A minibinder against a FeoA-like domain

A phenylalanine on a loop between two strands was the most distinctive residue of this site, offering an aromatic ring for a binder to lean on. The target was the ferrous iron transporter FeoA-like domain-containing protein from the PVC group, and the binder was an 87-residue miniprotein. All structures and binding outcomes here came from computational prediction, and none was measured experimentally.

Target sequence: MGKIRQTNSAAARTATAAPQSKNEMTLAQLPVGSTATIVKILPNTRGRKRLSDVGIVVGSEILMQAHAPFGGLLRVKVLETSMAIHSDSARNILLKRGKVS

Starting binder: EKEKKRESPMVIFLPEDFLDKLSPEEIERFFRQNIRWVLESGGGEEIKELIVLLPKKASPSVVRVIEKVLKEVAKEHGVKVRIFWFE

Backbone model:
Amino acid sequence: MGKIRQTNSAAARTATAAPQSKNEMTLAQLPVGSTATIVKILPNTRGRKRLSDVGIVVGSEILMQAHAPFGGLLRVKVLETSMAIHSDSARNILLKRGKVS
Amino acid sequence: EKEKKRESPMVIFLPEDFLDKLSPEEIERFFRQNIRWVLESGGGEEIKELIVLLPKKASPSVVRVIEKVLKEVAKEHGVKVRIFWFE
Repeated sequence: MGKIRQTNSAAARTATAAPQSKNEMTLAQLPVGSTATIVKILPNTRGRKRLSDVGIVVGSEILMQAHAPFGGLLRVKVLETSMAIHSDSARNILLKRGKVS
Repeated sequence: EKEKKRESPMVIFLPEDFLDKLSPEEIERFFRQNIRWVLESGGGEEIKELIVLLPKKASPSVVRVIEKVLKEVAKEHGVKVRIFWFE
């Protein structure tokens, strides 16, 4: 008994690879209104030293303020500096969400 | 004379690879639309200066278009623009 009328509804489990569950995300994935801490900037990031000069460094807390409706710019705030960074660059900035006490 | 109110400027950082994908017309449209968005989305009250960080390796024609558009847009919105180049 218990016939399954829909032939095994595990339809999407084979195609969708879950993202890493290490509590890491890129800045491009940070939702508007959320904050997170920068844990790594990939070494191949162009302009890494310049980003550091404006506050984009490991340990900084960053707030996602808005996504541009076009063009891929992300408005963020680090300390007291507002910055628009392109999502291509944001992929190279790794964040850590929330902490477990 | 020493009473300067340091408001955080708006920093715009654009990588070379992104800029190289756009035609001059697309670059002009991008900056006009996005600078306007930046100034309007932040309420505009805290942003009196734009600091634009651009790659030194951008092609000369791209640089020329960007400089022209930024100066025009900054005048339209009454903000100062400073462009700094990075290696």

In the starting model, the binder's first strand paired with the target strand at Ser82 and Ala84, laying binder Met10, Val11 and Phe13 against the target. The binder's second helix covered the target's Phe70 loop, Leu73 and Arg75, while its later strands approached target Gly47 and Arg50. Each trial changed the running best, initially this starting design. All substitutions were in the binder.

Trial 1 combined proline 9 to alanine, valine 11 to proline, glutamine 33 to glutamate and serine 41 to threonine. Predicted binding was about the same, and the starting design stayed. Pro11 still rested on target Val54 and Met83 but lost the backbone hydrogen bond to Ser82, consistent with proline having no amide hydrogen. Thr41 gave up the hydrogen bond to target Arg75. New contacts from binder Ile12 and Pro15 may have compensated.

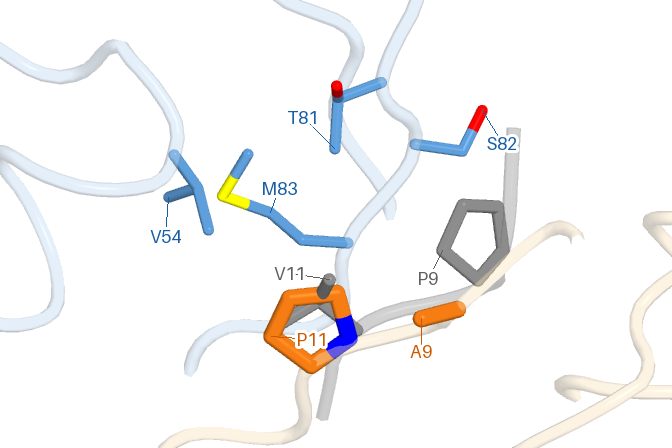
Valine 11 to proline and proline 9 to alanine near target Val54, Thr81, Ser82 and Met83, with old side chains gray, new ones orange and target residues blue. In every panel, a dashed line is a polar contact in that particular model; the text counts only contacts that most of the models share.

Trial 2 made valine 11 to leucine, phenylalanine 13 to serine, glutamate 16 to tyrosine and tryptophan 37 to leucine. The result was a large predicted loss, and the set was dropped. The binder could no longer be placed reliably, so there were no new contacts to read. It had given up two broadly packed aromatic side chains and the salt bridge to target Arg46 at once, and the blame could not be divided.

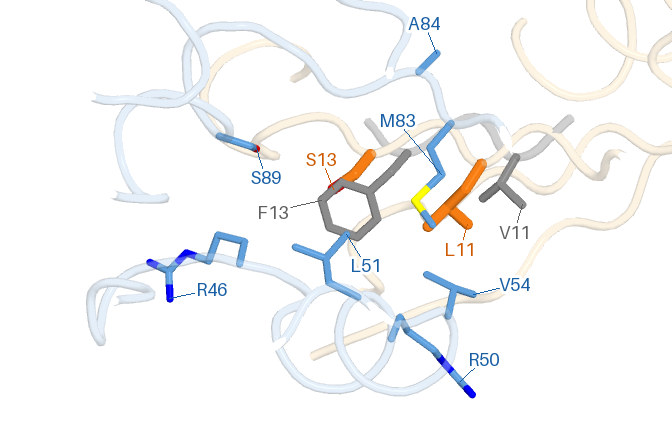
Phenylalanine 13 to serine and valine 11 to leucine, with target Leu51, Val54, Met83 and Ala84.

Trial 3, glutamate 3 to leucine, left predicted binding essentially level and was not adopted. Neither side chain made a lasting contact with the target from this loop near the binder's amino terminus, which probably explained the indifference.

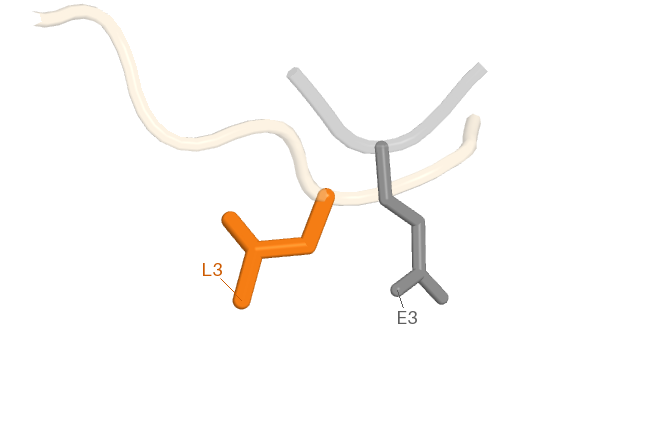
Glutamate 3 to leucine, with the old binder laid onto the new pose and no target residue near enough to draw.

Trial 4 brought together serine 8 to leucine, leucine 53 to methionine, lysine 57 to arginine and phenylalanine 86 to arginine. A predicted loss followed, and the running best stood. Met53 still lay against target Arg50, but Arg86 only grazed Gly47, where the phenylalanine had covered both residues. A positive charge beside target Arg46 and Arg50 was a plausible liability, though it was not tested alone. Binder Val11 also lost its hydrogen bond to target Ser82.

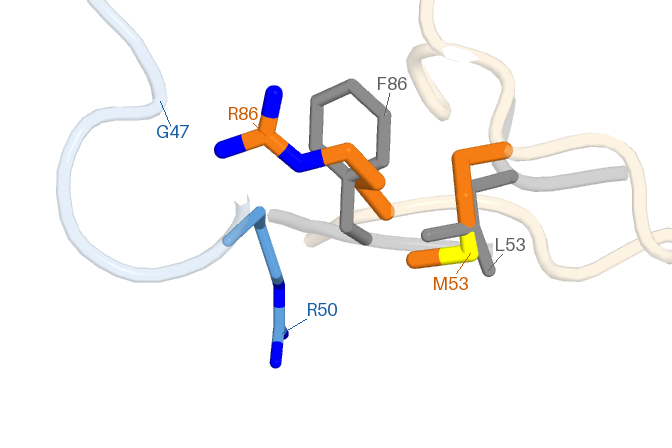
Phenylalanine 86 to arginine and leucine 53 to methionine by target Gly47 and Arg50, with the old binder laid onto the new pose.

In trial 5, phenylalanine 86 to histidine gave a predicted loss and was discarded. His86 of the binder reached the same target residues, Gly47 and Arg50, while the hydrogen bond from binder Ser41 to target Arg75 disappeared elsewhere. A smaller, more polar ring may have been a poorer cover for the glycine and the aliphatic stem of the arginine.

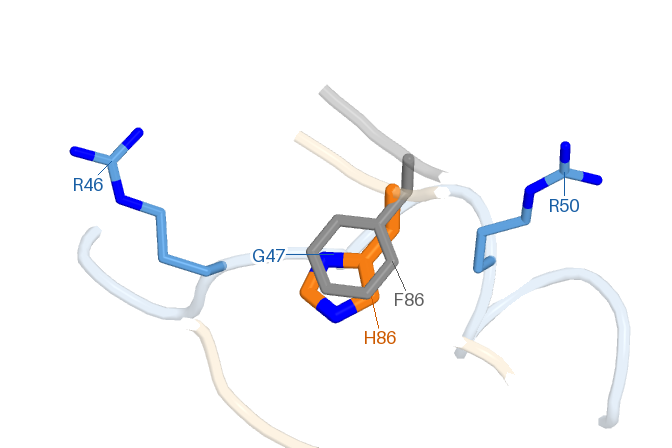
Phenylalanine 86 to histidine by target Arg46, Gly47 and Arg50, with the old binder laid onto the new pose.

Trial 6 made glutamate 3 to leucine, lysine 5 to leucine, valine 38 to leucine and glutamate 87 to aspartate. This produced a predicted gain, and all four substitutions entered the running best. Leu38, in the second helix, kept its backbone hydrogen bond to target Arg75 and extended to Ala84. Asp87 formed a backbone hydrogen bond to target Arg46, Leu3 settled against Asp53, and Leu5 brushed Thr81. Leu3 alone had made no difference, so the gain probably needed at least one of the others.

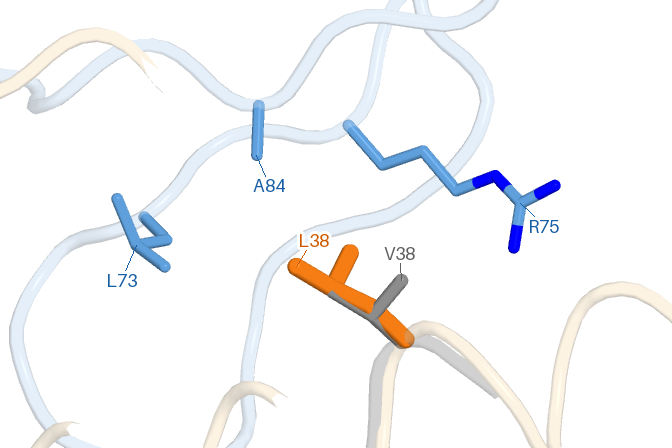
Valine 38 to leucine, with target Leu73, Arg75 and Ala84.

Trial 7 changed glutamine 33 to glutamate, for a predicted loss, and was set aside. Both side chains lay on target Phe70, although binder Phe30 slipped off Gly71. A carboxylate may have suited the aromatic ring less than a neutral amide did. If so, the accompanying substitutions in trial 1 had masked that cost.

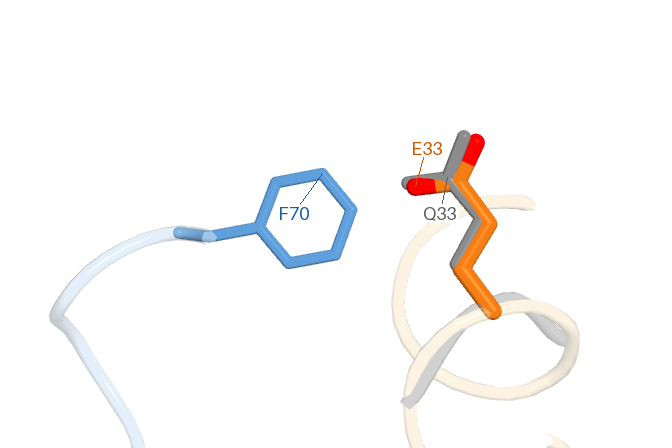
Glutamine 33 to glutamate beside target Phe70.

With tryptophan 37 to threonine, trial 8 showed a large predicted loss and was rejected. From the second helix, the indole had spanned target Ala66, His67, Ala68, Pro69 and Arg75, whereas threonine reached only Pro69. The binder shifted, and its Val11 came away from target Val54. The broad ring appeared to hold the whole binder in position.

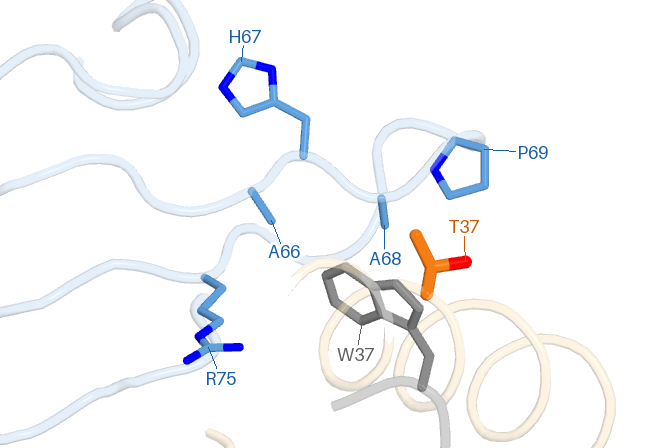
Tryptophan 37 to threonine, with target Ala66, His67, Ala68, Pro69 and Arg75.

Trial 9 was phenylalanine 18 to lysine. It came out as a predicted loss and went no further. The phenylalanine, in the first helix, had rested against target His86, while the lysine found no stable partner, even with target Asp88 nearby. Removing that ring contact was the likely cost.

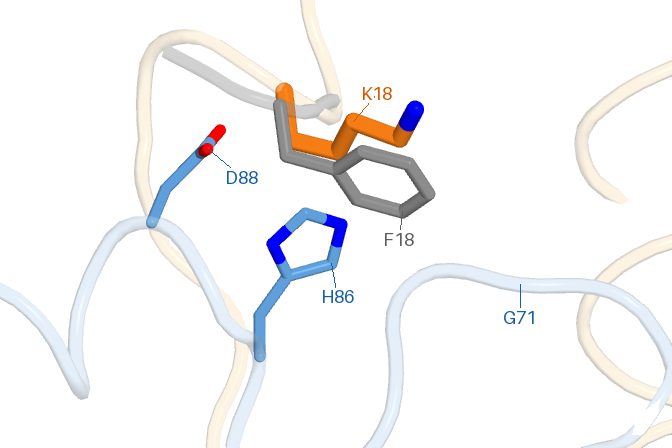
Phenylalanine 18 to lysine near target Gly71, His86 and Asp88.

Leucine 53 to phenylalanine, in trial 10, led to a predicted loss, so the leucine stayed. On the binder's second strand, the ring made fuller contact with target Arg50 and reached Val54, but binder Phe13 lost touch with target Ile85. The added bulk may have disturbed the neighboring packing.

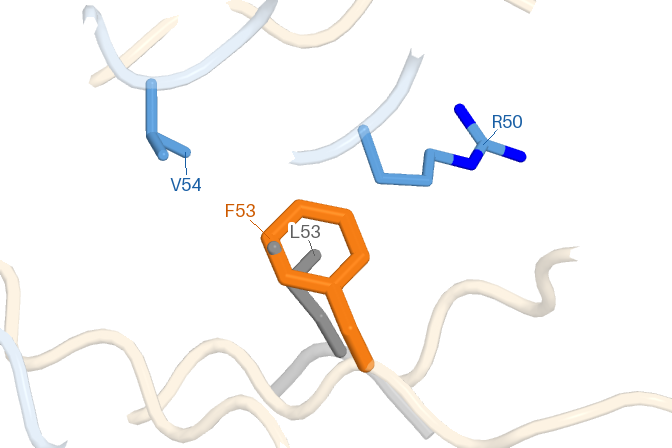
Leucine 53 to phenylalanine, with target Arg50 and Val54.

Trial 11 changed tryptophan 85 to glutamate, and a predicted loss ruled it out. The backbone hydrogen bond to target Arg50 survived, and the contacts offered no explanation. The tryptophan may have supported the binder's own fold around its third strand.

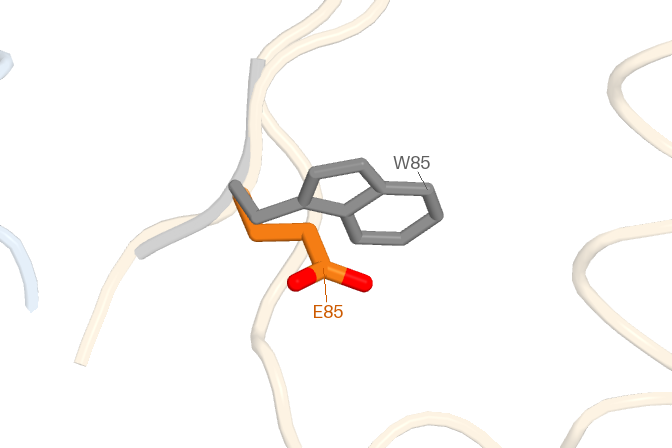
Tryptophan 85 to glutamate, with no target residue near enough to draw.

Trial 12 combined leucine 3 to arginine, phenylalanine 30 to tyrosine, asparagine 34 to tryptophan and glycine 42 to alanine. The outcome was a predicted loss, and none was kept. Trp34 traded the asparagine's contacts with target Phe70 for Gly71, Gly72 and His86, while still touching Leu73. Tyr30 lost the phenylalanine's hold on target Gly71 and Leu73, Arg3 left Asp53, and binder Trp37 left target Arg75. The new indole may have displaced its helix neighbors, though its effect was not isolated.

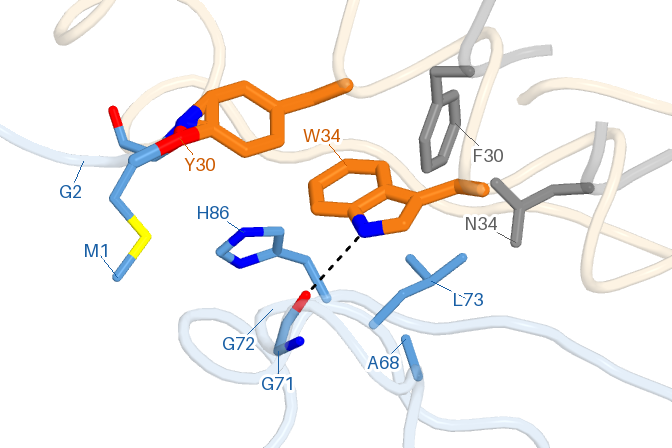
Asparagine 34 to tryptophan and phenylalanine 30 to tyrosine, with target Gly71, Gly72, Leu73 and His86.

In trial 13, phenylalanine 18 to tyrosine registered a predicted loss and was not retained. The ring still met target His86, so the contacts did not account for the result. One possibility was that the hydroxyl was partly shielded from water without gaining a partner.

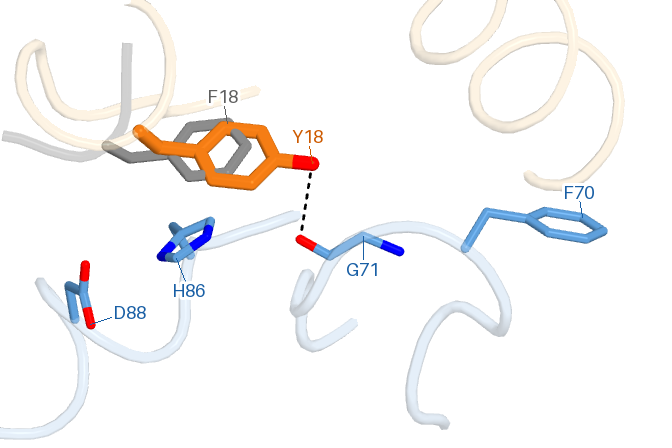
Phenylalanine 18 to tyrosine near target Phe70, Gly71, His86 and Asp88.

Trial 14 made glutamate 1 to glutamine, methionine 10 to phenylalanine, phenylalanine 13 to leucine and phenylalanine 18 to tryptophan. The predicted loss was large, and the running best was unchanged. Phe13 had lain among target Gly47, Leu51, Met83, Ile85 and Ser89. Leucine preserved the backbone pairing but packed only against Leu51, and Gln1 lost a backbone hydrogen bond to target Arg50. Phe10 added contact with target Ala84, and Trp18 hydrogen bonded to His86. The underfilled pocket at position 13 was a likely contributor, though not a proven one.

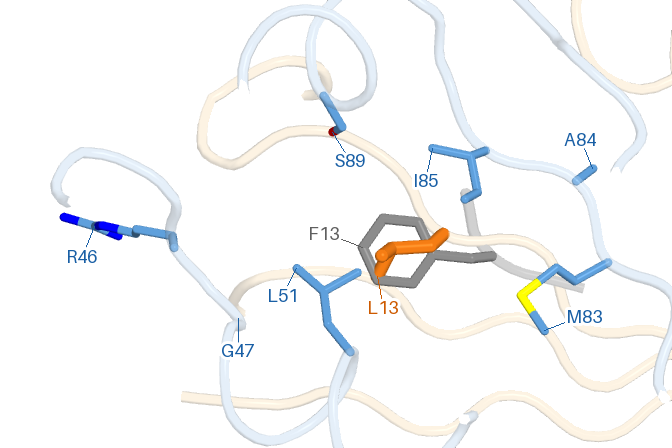
Phenylalanine 13 to leucine among target Gly47, Leu51, Met83, Ile85 and Ser89.

Trial 15 joined valine 11 to alanine, leucine 14 to alanine, glutamine 33 to isoleucine and tryptophan 37 to tyrosine. It too was dropped, with a large predicted loss. Ala11 kept its strand hydrogen bonds but fell short of target Val54, while Ala14 and Ile33 had no consistent target contact. Tyr37 covered only target Ala68 and Pro69. That shrunken footprint recalled trial 8, although several surfaces had been thinned together here.

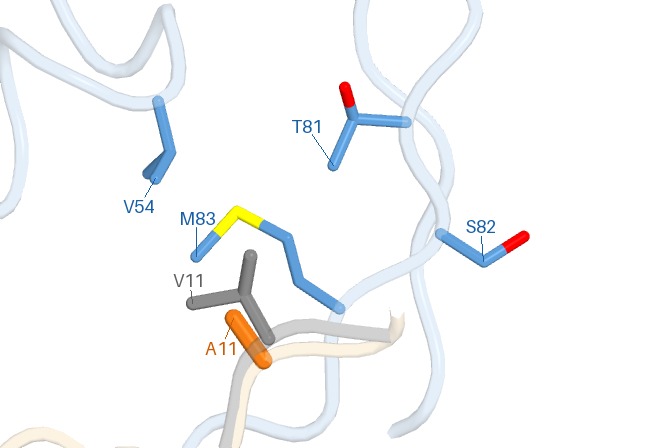
Valine 11 to alanine, with target Val54, Thr81, Ser82 and Met83.

Trial 16, proline 9 to tyrosine, returned a predicted loss, and the proline remained. Both residues only skimmed target Thr81 and Ser82. Binder Glu7 moved close to the like-charged target Glu80, and binder Phe13 lost contact with target Ile85. A slight rearrangement of the first strand may have been responsible, since alanine had been tolerated here within the trial 1 combination.

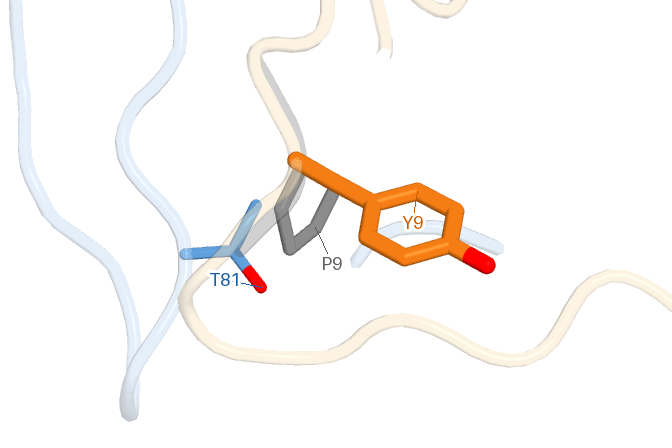
Proline 9 to tyrosine beside target Thr81.

Trial 17 changed asparagine 34 to alanine. A predicted gain made this the new running best. The asparagine had hydrogen bonded to the backbone of target Phe70 and touched both that residue and Leu73. Alanine kept only the packing on Phe70, but binder Phe30 and Trp37 now met that residue too. The small side chain probably let the target's ring settle among the binder's aromatics, and alanine also suits a helix. This apparently outweighed the lost bond and reduced contact with target His86.

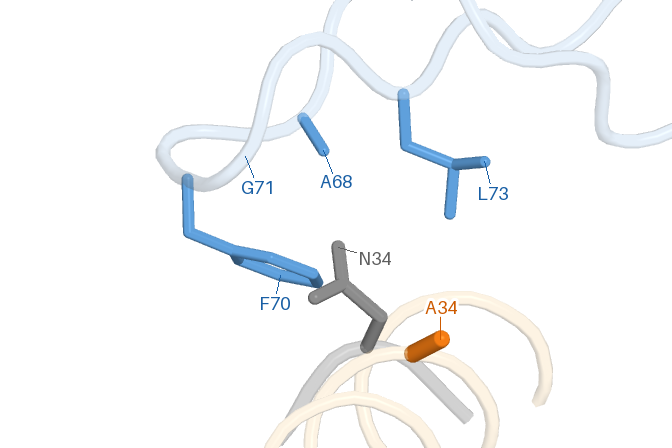
Asparagine 34 to alanine, with target Ala68, Phe70, Gly71 and Leu73.

Trial 18 made lysine 2 to arginine, alanine 34 to glutamate, phenylalanine 86 to tyrosine and aspartate 87 to alanine. These brought a large predicted loss and were abandoned. Glu34 touched target Leu73 instead of Phe70, and Ala87 lost the backbone hydrogen bond to Arg46. Tyr86 kept the phenylalanine's partners, and Arg2 stayed off the target. Binder Phe13 also withdrew from target Met83 and Ile85. A new salt bridge between binder Glu45 and target Arg75 did not make up for these scattered changes.

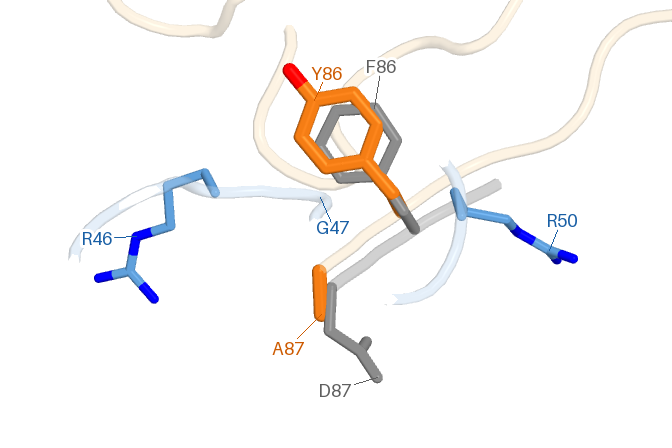
Phenylalanine 86 to tyrosine and aspartate 87 to alanine, with target Arg46, Gly47 and Arg50.

Trial 19 applied glutamine 33 to glutamate with Ala34 now in place. It was again a predicted loss, and the glutamine stayed. Glu33 still lay on target Phe70, while binder Leu53 left target Arg50. Binder Phe30 regained target Gly71 this time, which suggested that the charge mattered more than that contact had in trial 7.

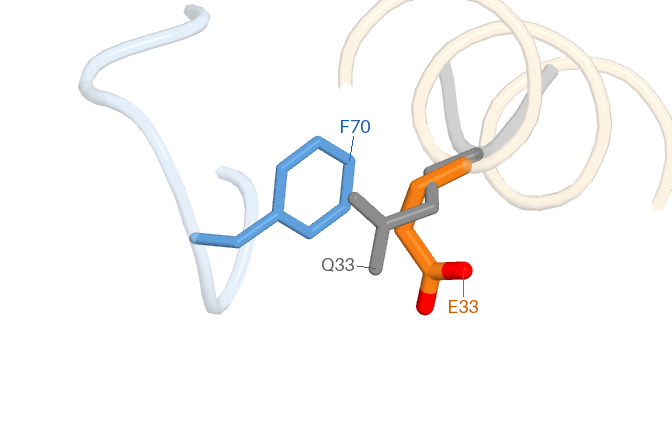
Glutamine 33 to glutamate next to target Phe70.

The best design overall came from trial 17 and carried Leu3, Leu5, Ala34, Leu38 and Asp87. It showed a large predicted gain over the start, with a confidently modelled interface.

Final binder: EKLKLRESPMVIFLPEDFLDKLSPEEIERFFRQAIRWLLESGGGEEIKELIVLLPKKASPSVVRVIEKVLKEVAKEHGVKVRIFWFD

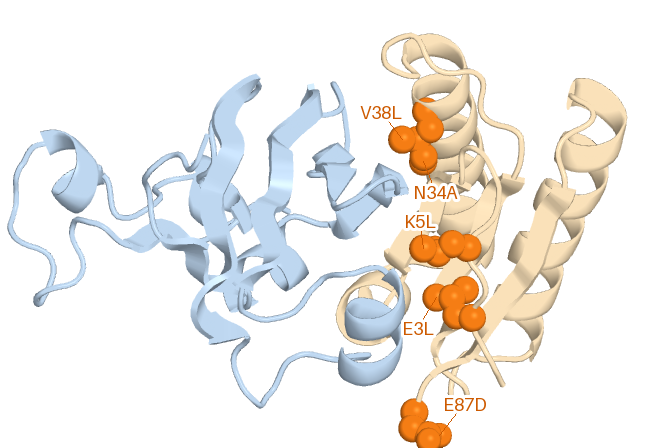
The whole final complex, with the target pale blue, the binder pale orange and side chains that differ from the start as orange spheres.

The predictions favored a binder that paired a strand with target Ser82 and Ala84 and packed nonpolar side chains alongside it. Binder Met10 lay on target Arg75 and Met83, Val11 reached Val54, and Phe13 filled the pocket around Leu51, Met83 and Ile85. On the second helix, they favored tryptophan at position 37 across target Ala66 to Phe70 and Arg75, a small residue at 34 and neutral glutamine at 33, with Phe30 completing the surround of target Phe70. Leu38 against target Ala84 and Asp87 by Arg46 belonged to a favorable combination, without individual proof.

At the edges, the predictions preferred phenylalanine at binder position 18 against target His86 and at position 86 against Gly47 and Arg50, with binder Glu16 forming a salt bridge to target Arg46. They argued against shrinking binder Trp37, probably against shrinking Phe13, and against a negative charge beside target Phe70. More polar replacements at binder positions 18, 85 and 86 and bulky rings at 9 and 53 were also disfavored, even where they kept or added contacts.